The target is the protein with UniProt accession P30636.

Target sequence: MSKKLKPFEILEDSCASVCIWLNGEPTAISNRAENLWNKAKYRVATDGAVNEILKRKSFVEWPHIICGDFDSINKQIDTKNAKVVHLPDQDYTDLSKSVQWCLEQKTLTSWEFENIVVLGGLNGRFDHTMSTLSSLIRFVDSQTPVIVLDSRNLVLAVPTGDSNLDVNLEMTTKMCGIIPIVQKETIVSSIGLKYEMENLALEFGKLISTSNEVTTSQVFLKSSSSLIFSIELENWVYKLDSL

Starting nanobody (VHH) sequence: EVQLVESGGGLVQPGRSLTLSCAASGFTFSSYYYGWYRQAPGKQRELVAAIGERGKLYIDSVRGRFTISRDNAKNSIYLQMNSLRPEDTALYYCARYTTASWVSKGFDYWGQGTQVTVSS

Folding the sequences together gives this model.
Amino acid sequence: MSKKLKPFEILEDSCASVCIWLNGEPTAISNRAENLWNKAKYRVATDGAVNEILKRKSFVEWPHIICGDFDSINKQIDTKNAKVVHLPDQDYTDLSKSVQWCLEQKTLTSWEFENIVVLGGLNGRFDHTMSTLSSLIRFVDSQTPVIVLDSRNLVLAVPTGDSNLDVNLEMTTKMCGIIPIVQKETIVSSIGLKYEMENLALEFGKLISTSNEVTTSQVFLKSSSSLIFSIELENWVYKLDSL
Amino acid sequence: EVQLVESGGGLVQPGRSLTLSCAASGFTFSSYYYGWYRQAPGKQRELVAAIGERGKLYIDSVRGRFTISRDNAKNSIYLQMNSLRPEDTALYYCARYTTASWVSKGFDYWGQGTQVTVSS
Repeated sequence: MSKKLKPFEILEDSCASVCIWLNGEPTAISNRAENLWNKAKYRVATDGAVNEILKRKSFVEWPHIICGDFDSINKQIDTKNAKVVHLPDQDYTDLSKSVQWCLEQKTLTSWEFENIVVLGGLNGRFDHTMSTLSSLIRFVDSQTPVIVLDSRNLVLAVPTGDSNLDVNLEMTTKMCGIIPIVQKETIVSSIGLKYEMENLALEFGKLISTSNEVTTSQVFLKSSSSLIFSIELENWVYKLDSL
Repeated sequence: EVQLVESGGGLVQPGRSLTLSCAASGFTFSSYYYGWYRQAPGKQRELVAAIGERGKLYIDSVRGRFTISRDNAKNSIYLQMNSLRPEDTALYYCARYTTASWVSKGFDYWGQGTQVTVSS
């Protein structure tokens, strides 16, 4: 059964999303990311992100939820009208705990949303970037897609089996990568890429697909293990035709 | 000494077929991946097809028309080119990969090339 992946829906006006703001580098947050945050149906900030949101208070909406362990900041956060959620588990990252909590809201409350969008987690400390990719793989089979976005990148996990990936060609440079981050040989076939794979064995540390290019708005991937798919976003600043 | 020797090029009419061959010597053939590159006049070399231990890769403009294969017993790599078009005209190179990545900088050796010209 082919899984339909629509990661660019988060960038469309009608999509109902949860947006999670991790404590990322300030330069990772772009006008696109601020717009995504402001239009999100539910805005969730980790406790480490609150200061960055305060710095941007003229441009971004206050979160609906502030979550975290609060052990290092158990004082002096003005949460205003945001609900505070304590996520104390030290064995999981802020991203994994936040995503899991959001998914639980669909069953425990009346939250309705189609996607979880994560801002941050692709820059700063490199080990945090690796942890973000690990979390994407952890949630790859979720009924609700998890997509990570920064100023240049849209990143998601692709599950084992057959997937059809919808790409909005106007929003991307089309440059993409198919990264076999799971620690075993991954057999991949594709349709819709400049370099098409036919049962090609990929493996981290051996052969990976970088500098590939999406050629169609629907990309088929067949994979024997979960993959990371990354695609470079079009730079909106230079998209203007101001002759 | 590592050698890759291409053969099978020629002048053909559009719609016809050619088979390119690459004979490899001087190393353990089965330990490597291989590919075919092409370079048209005034253009950079482009990867056309690659073959690993398992599986194949093709640039989209040749998928369905070209087939890469290898014969470990003959230390040879082949490119079957069907339904040839004028834009396939190029000097075709056989190349040996290291095992890191098939991006354009992953080759460590290539041959002298064999010319394919598709013209009416």

All structures and binding outcomes here are computed predictions, not measurements.

## Trial 1: Ala100→Ile

Ala100→Ile, in the binder's CDR3, leaves predicted affinity about the same. Alanine makes a backbone hydrogen bond with target Lys206. Isoleucine rests against Lys206 and makes its backbone bond with target Ile208 instead. The larger nonpolar side chain fits but brings no evident benefit, so the starting design remains the baseline.

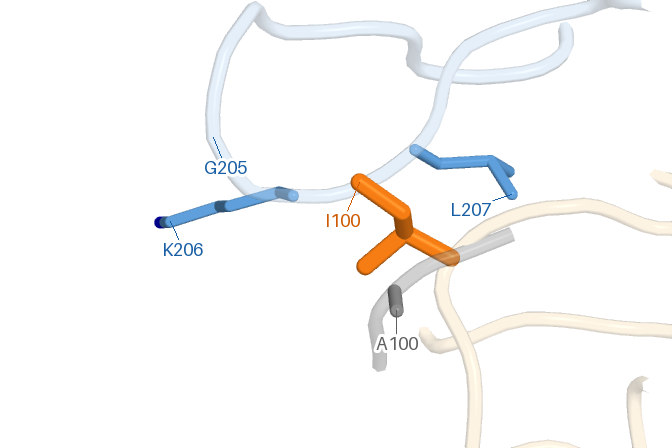
Ala100→Ile with target Gly205, Lys206 and Leu207, showing the old side chain in gray, the new one in orange and target residues in blue. Dashes in these pictures mark polar contacts in a single prediction; some don't hold up in repeat predictions, and the text doesn't count them.

## Trial 2: Ala100→Gln

Ala100→Gln is neither favored nor disfavored by the calculation. In place of alanine's bond to target Lys206, glutamine hydrogen bonds to the backbone of Gly205 and Ile208 and lies along Gly205, Lys206 and Leu207. Elsewhere, binder Arg63 loses its hydrogen bond to target Ser190 and its salt bridge with Glu198, and binder Trp102 leaves target Leu200. The gains and losses may cancel, and the baseline stands.

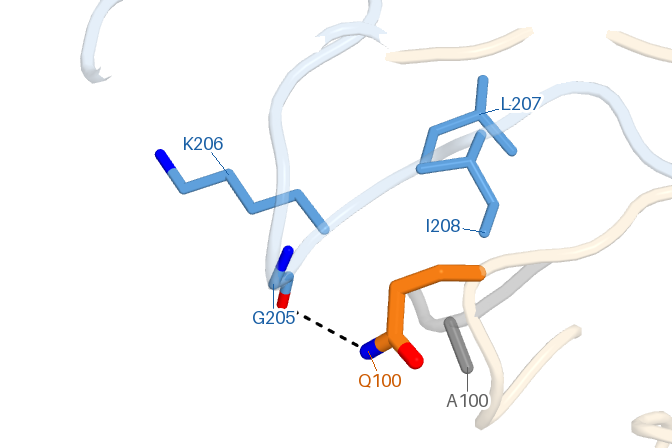
Ala100→Gln beside target Gly205, Lys206, Leu207 and Ile208.

## Trial 3: Ala100→Lys

Ala100→Lys is predicted to weaken binding greatly. The nanobody can no longer be placed reliably, so there are no new contacts to compare with alanine's backbone bond. Since isoleucine and glutamine are tolerated, size alone is an unlikely cause. A positive charge near target Lys206 is more plausible. The mutation is dropped.

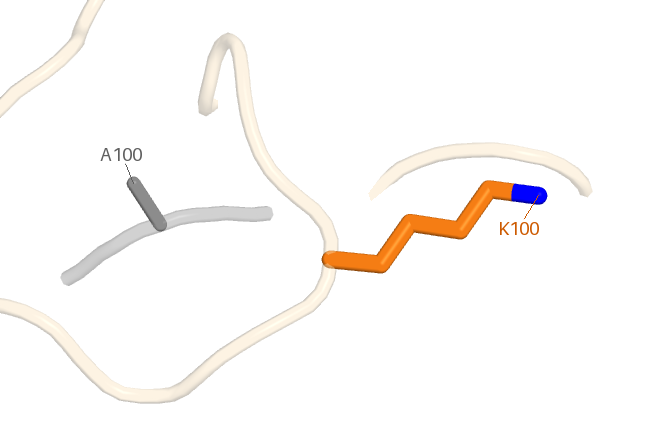
Ala100→Lys, with the old binder laid onto the new pose and no target residue near enough to draw.

## Trial 4: Ala100→Gly

With Ala100→Gly, predicted affinity is higher. Glycine keeps the backbone hydrogen bond with target Lys206 and adds one with Ile208, while neighboring binder Ser101 gains a hydrogen bond to the backbone of target Thr210. Glycine can adopt backbone angles that are costly for other residues, which may let CDR3 settle along this target strand. This variant becomes the baseline.

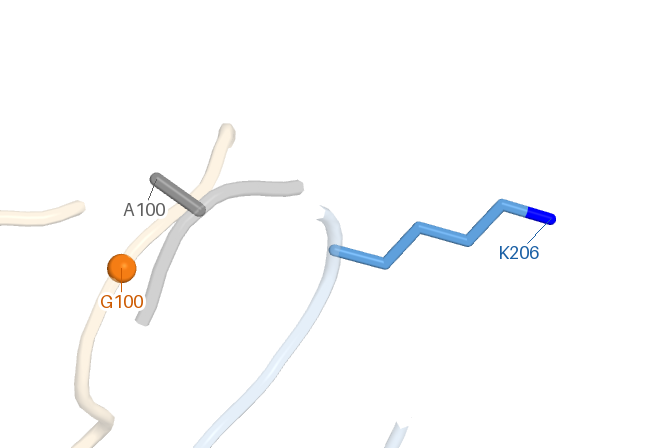
Ala100→Gly next to target Lys206.

## Trial 5: Tyr58→Ile

The calculation disfavors Tyr58→Ile, in CDR2. The backbone hydrogen bond with target Glu196 survives, but tyrosine's contact with Glu198 does not. In CDR3, Gly100 and Ser101 also lose their hydrogen bonds to target Ile208 and Thr210, although binder Arg54 now touches target Ile187 and binder Trp102 touches Thr210. A short, branched side chain may be unable to cover Glu198 as the flat ring does. Tyr58 stays.

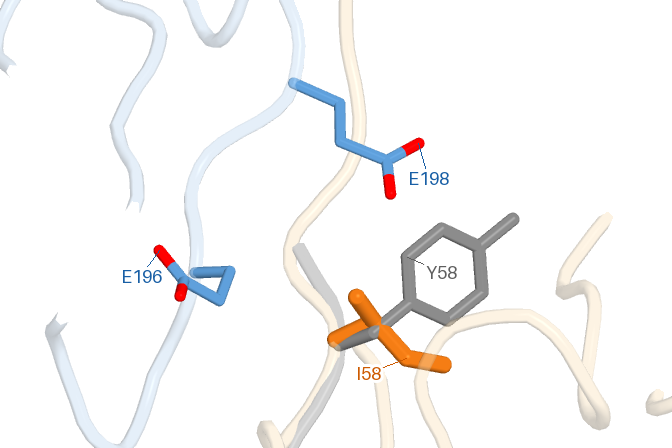
Tyr58→Ile with target Glu196 and Glu198.

## Trial 6: Ile59→Tyr

Predicted affinity is much lower with Ile59→Tyr, also in CDR2. Either residue sits against target Lys194 and Tyr195, so the local contacts do not explain the drop. Around the site, binder Leu57 and Asp60 lose their packing against target Leu200 and Lys194, respectively, and binder Gly100 loses its bond to target Ile208. Binder Asp60 and Trp102 pick up other contacts. The bulkier ring may shift the interface into a poorer fit, and the baseline keeps Ile59.

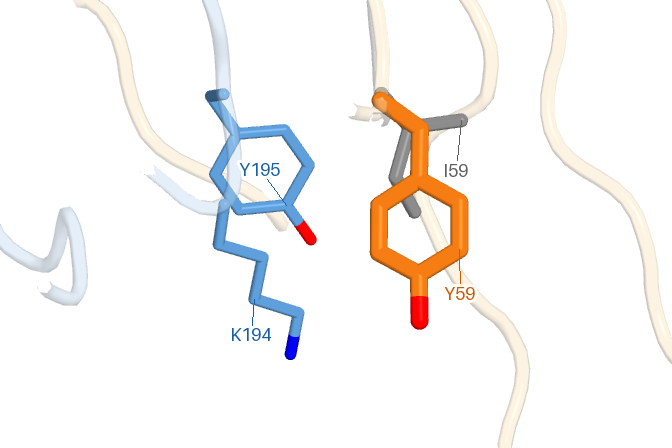
Ile59→Tyr beside target Lys194 and Tyr195.

## Trial 7: Arg54→Lys

Arg54→Lys, in CDR2, is predicted to strengthen binding. In the baseline, arginine forms a salt bridge with target Glu185. Lysine preserves that charge pair, nestles against Glu185 and Ala201, and makes a backbone hydrogen bond with Ala201, which arginine also made in the starting design. Its slimmer tip may fit more closely than the broad guanidinium group. Lys54 joins Gly100 in the baseline.

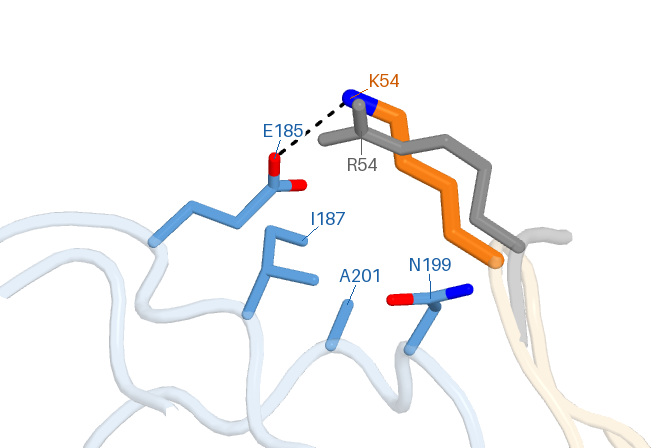
Arg54→Lys among target Glu185, Ile187, Asn199 and Ala201.

## Trial 8: Gly52→Asp

Gly52→Asp, in CDR2, makes little difference to predicted binding. Glycine has no consistent contact with the target, whereas aspartate touches target Leu200 and hydrogen bonds to the backbone of Ala201. Binder Glu53 no longer sits near the like charge of target Glu185, but binder Lys54 loses its salt bridge and packing there. That loss may offset the gains, and the mutation is not carried forward.

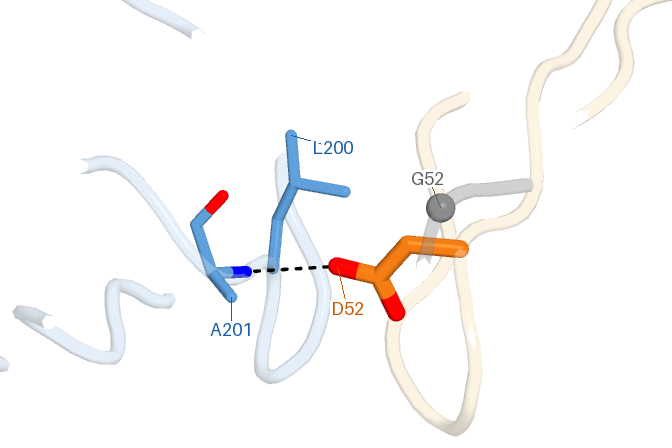
Gly52→Asp with target Leu200 and Ala201.

## Trial 9: Gly52→His

Gly52→His lowers predicted affinity. Unlike glycine, histidine reaches target Leu200 and Ala201, hydrogen bonding to the latter's backbone. Binder Lys54 stops packing against target Glu185, and binder Gly100 loses its bond with target Ile208, while Ser101 and Trp102 in CDR3 gain contacts. Accommodating this polar ring may disturb both loops, though such mixed changes give no clear explanation. The baseline is unchanged.

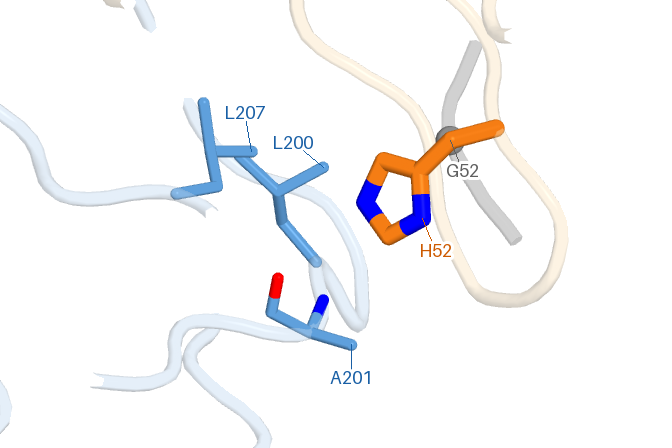
Gly52→His near target Leu200, Ala201 and Leu207.

## Trial 10: Gly55→Arg

Gly55→Arg, in CDR2, is strongly disfavored by the calculation. Glycine makes a backbone hydrogen bond with target Asn199, but with arginine the prediction finds no dependable binding arrangement. The loop may need a turn that suits glycine, or there may be no room for a long, charged side chain. Gly55 is retained.

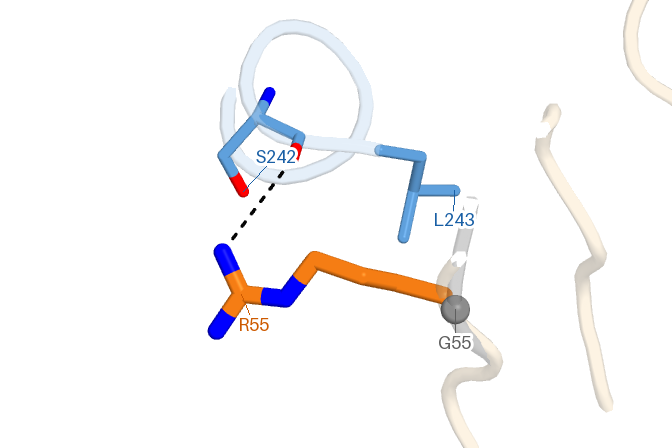
Gly55→Arg, with the old binder laid onto the new pose and target Ser242 and Leu243 drawn.

## Trial 11: Gly52→Tyr

The calculation favors Gly52→Tyr. Where glycine offered no lasting contact, tyrosine lies against target Leu200 and Leu207. Binder Arg63 gains contact with target Ile191, and binder Glu53 is no longer close to target Glu185, although binder Leu57 leaves Leu200 and binder Ile59 leaves target Tyr195.

Aspartate and histidine also touched Leu200 and separated the like charges, so those effects seem insufficient. Tyrosine's advantage probably lies in covering both nonpolar leucines while sparing the contacts of binder Lys54. Tyr52 enters the baseline.

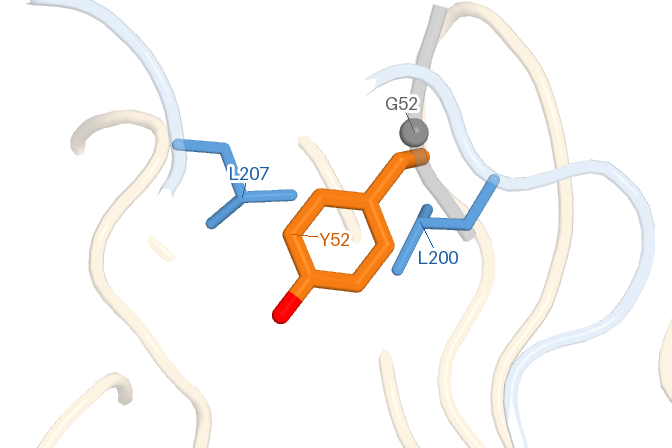
Gly52→Tyr with target Leu200 and Leu207.

## Trial 12: Trp102→Ile

Predicted affinity is roughly unchanged by Trp102→Ile, in CDR3. Tryptophan spreads over target Tyr195, Met197 and Leu207 through Thr210, and hydrogen bonds to the Thr210 backbone. Isoleucine retains only the contacts with Leu207 and Ser209. The contacts do not explain why this smaller footprint costs so little, though nonpolar cover near Leu207 may be what matters most. The baseline keeps Trp102.

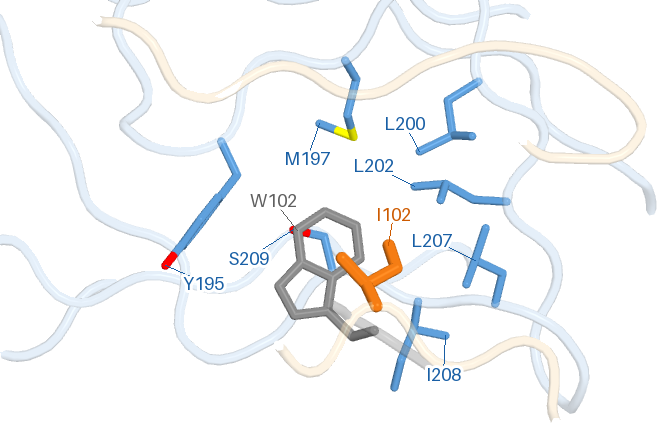
Trp102→Ile among target residues including Tyr195, Met197, Leu207 and Ser209.

## Trial 13: Leu57→Asp

Leu57→Asp, in CDR2, is predicted to weaken binding sharply. Leucine rests against target Tyr195, and the aspartate variant yields no trustworthy complex. Moving a carboxylate out of water and against an aromatic ring is costly, so the likely problem is a charge in a position that needs nonpolar packing. Leu57 stays.

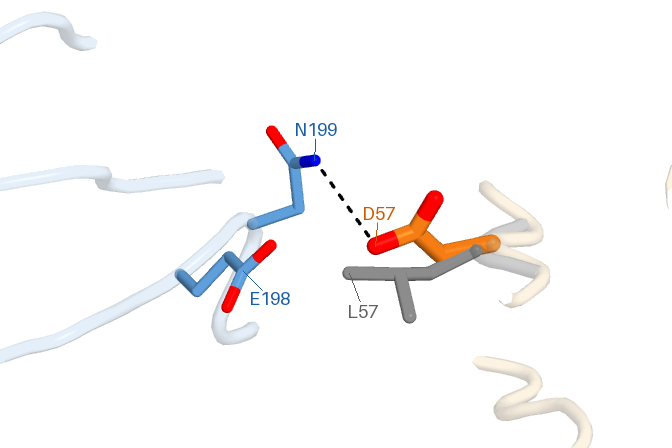
Leu57→Asp, with the old binder laid onto the new pose and target Glu198 and Asn199 drawn.

## Trial 14: Tyr58→Trp

With Tyr58→Trp, predicted affinity is lower. Tryptophan keeps tyrosine's backbone bond with target Glu196 and its contact with Glu198, and also presses against Glu196. Binder Lys56 and Leu57 gain packing, but binder Asp60 now lies near the like charge of Glu196, and binder Arg63 loses contact with target Ile191. Since isoleucine is also disfavored, tyrosine may be the size that covers Glu198 without displacing its neighbors. The mutation is dropped.

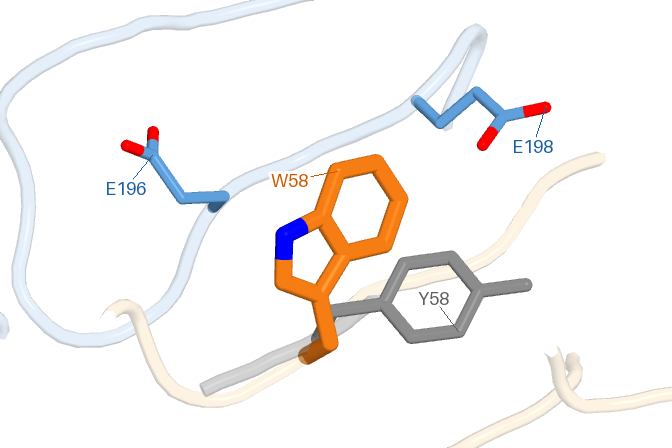
Tyr58→Trp beside target Glu196 and Glu198.

## Final design

The best variant is that of trial 11, carrying Gly52→Tyr, Arg54→Lys and Ala100→Gly. Its predicted affinity is much higher than that of the starting design, and its interface is modelled with confidence.

Final sequence: EVQLVESGGGLVQPGRSLTLSCAASGFTFSSYYYGWYRQAPGKQRELVAAIYEKGKLYIDSVRGRFTISRDNAKNSIYLQMNSLRPEDTALYYCARYTTGSWVSKGFDYWGQGTQVTVSS

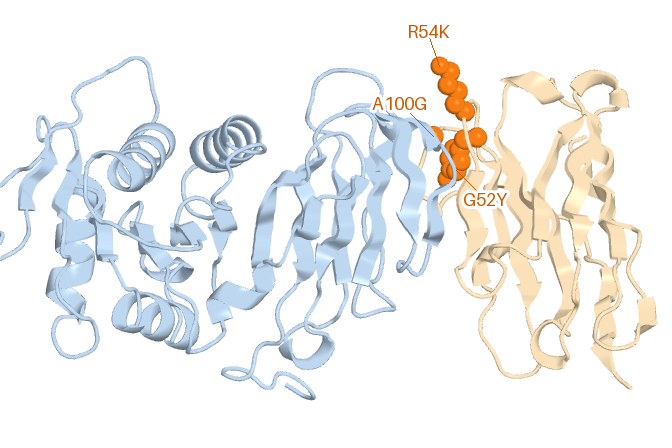
The final complex, with the target in pale blue, the binder in pale orange and the side chains that differ from the start as orange spheres.

## What the target wants

The predictions favor a binder that pairs its backbone with the target's strands and adjoining loops. Binder Lys54, Lys56, Tyr58 and Asp60 bond in this way to target Ala201, Glu198, Glu196 and Lys194, respectively. Positive side chains complement the acidic residues, with binder Lys54 meeting Glu185 and framework Arg63 meeting Glu196. Nonpolar packing completes the site: binder Leu47, Leu57, Trp102 and Val103 gather around target Tyr195, and binder Tyr52 covers target Leu200 and Leu207.

Among the residues tried, the calculation prefers tyrosine at binder positions 52 and 58, lysine at 54, glycine at 55 and 100, leucine at 57 and isoleucine at 59. Position 102 accepts either tryptophan or isoleucine. It most strongly disfavors arginine at 55, aspartate at 57, tyrosine at 59 and lysine at 100, and also disfavors histidine at 52 and isoleucine or tryptophan at 58. Extra contacts at a mutated position do not by themselves raise predicted affinity, so each mutation is best judged across the whole interface.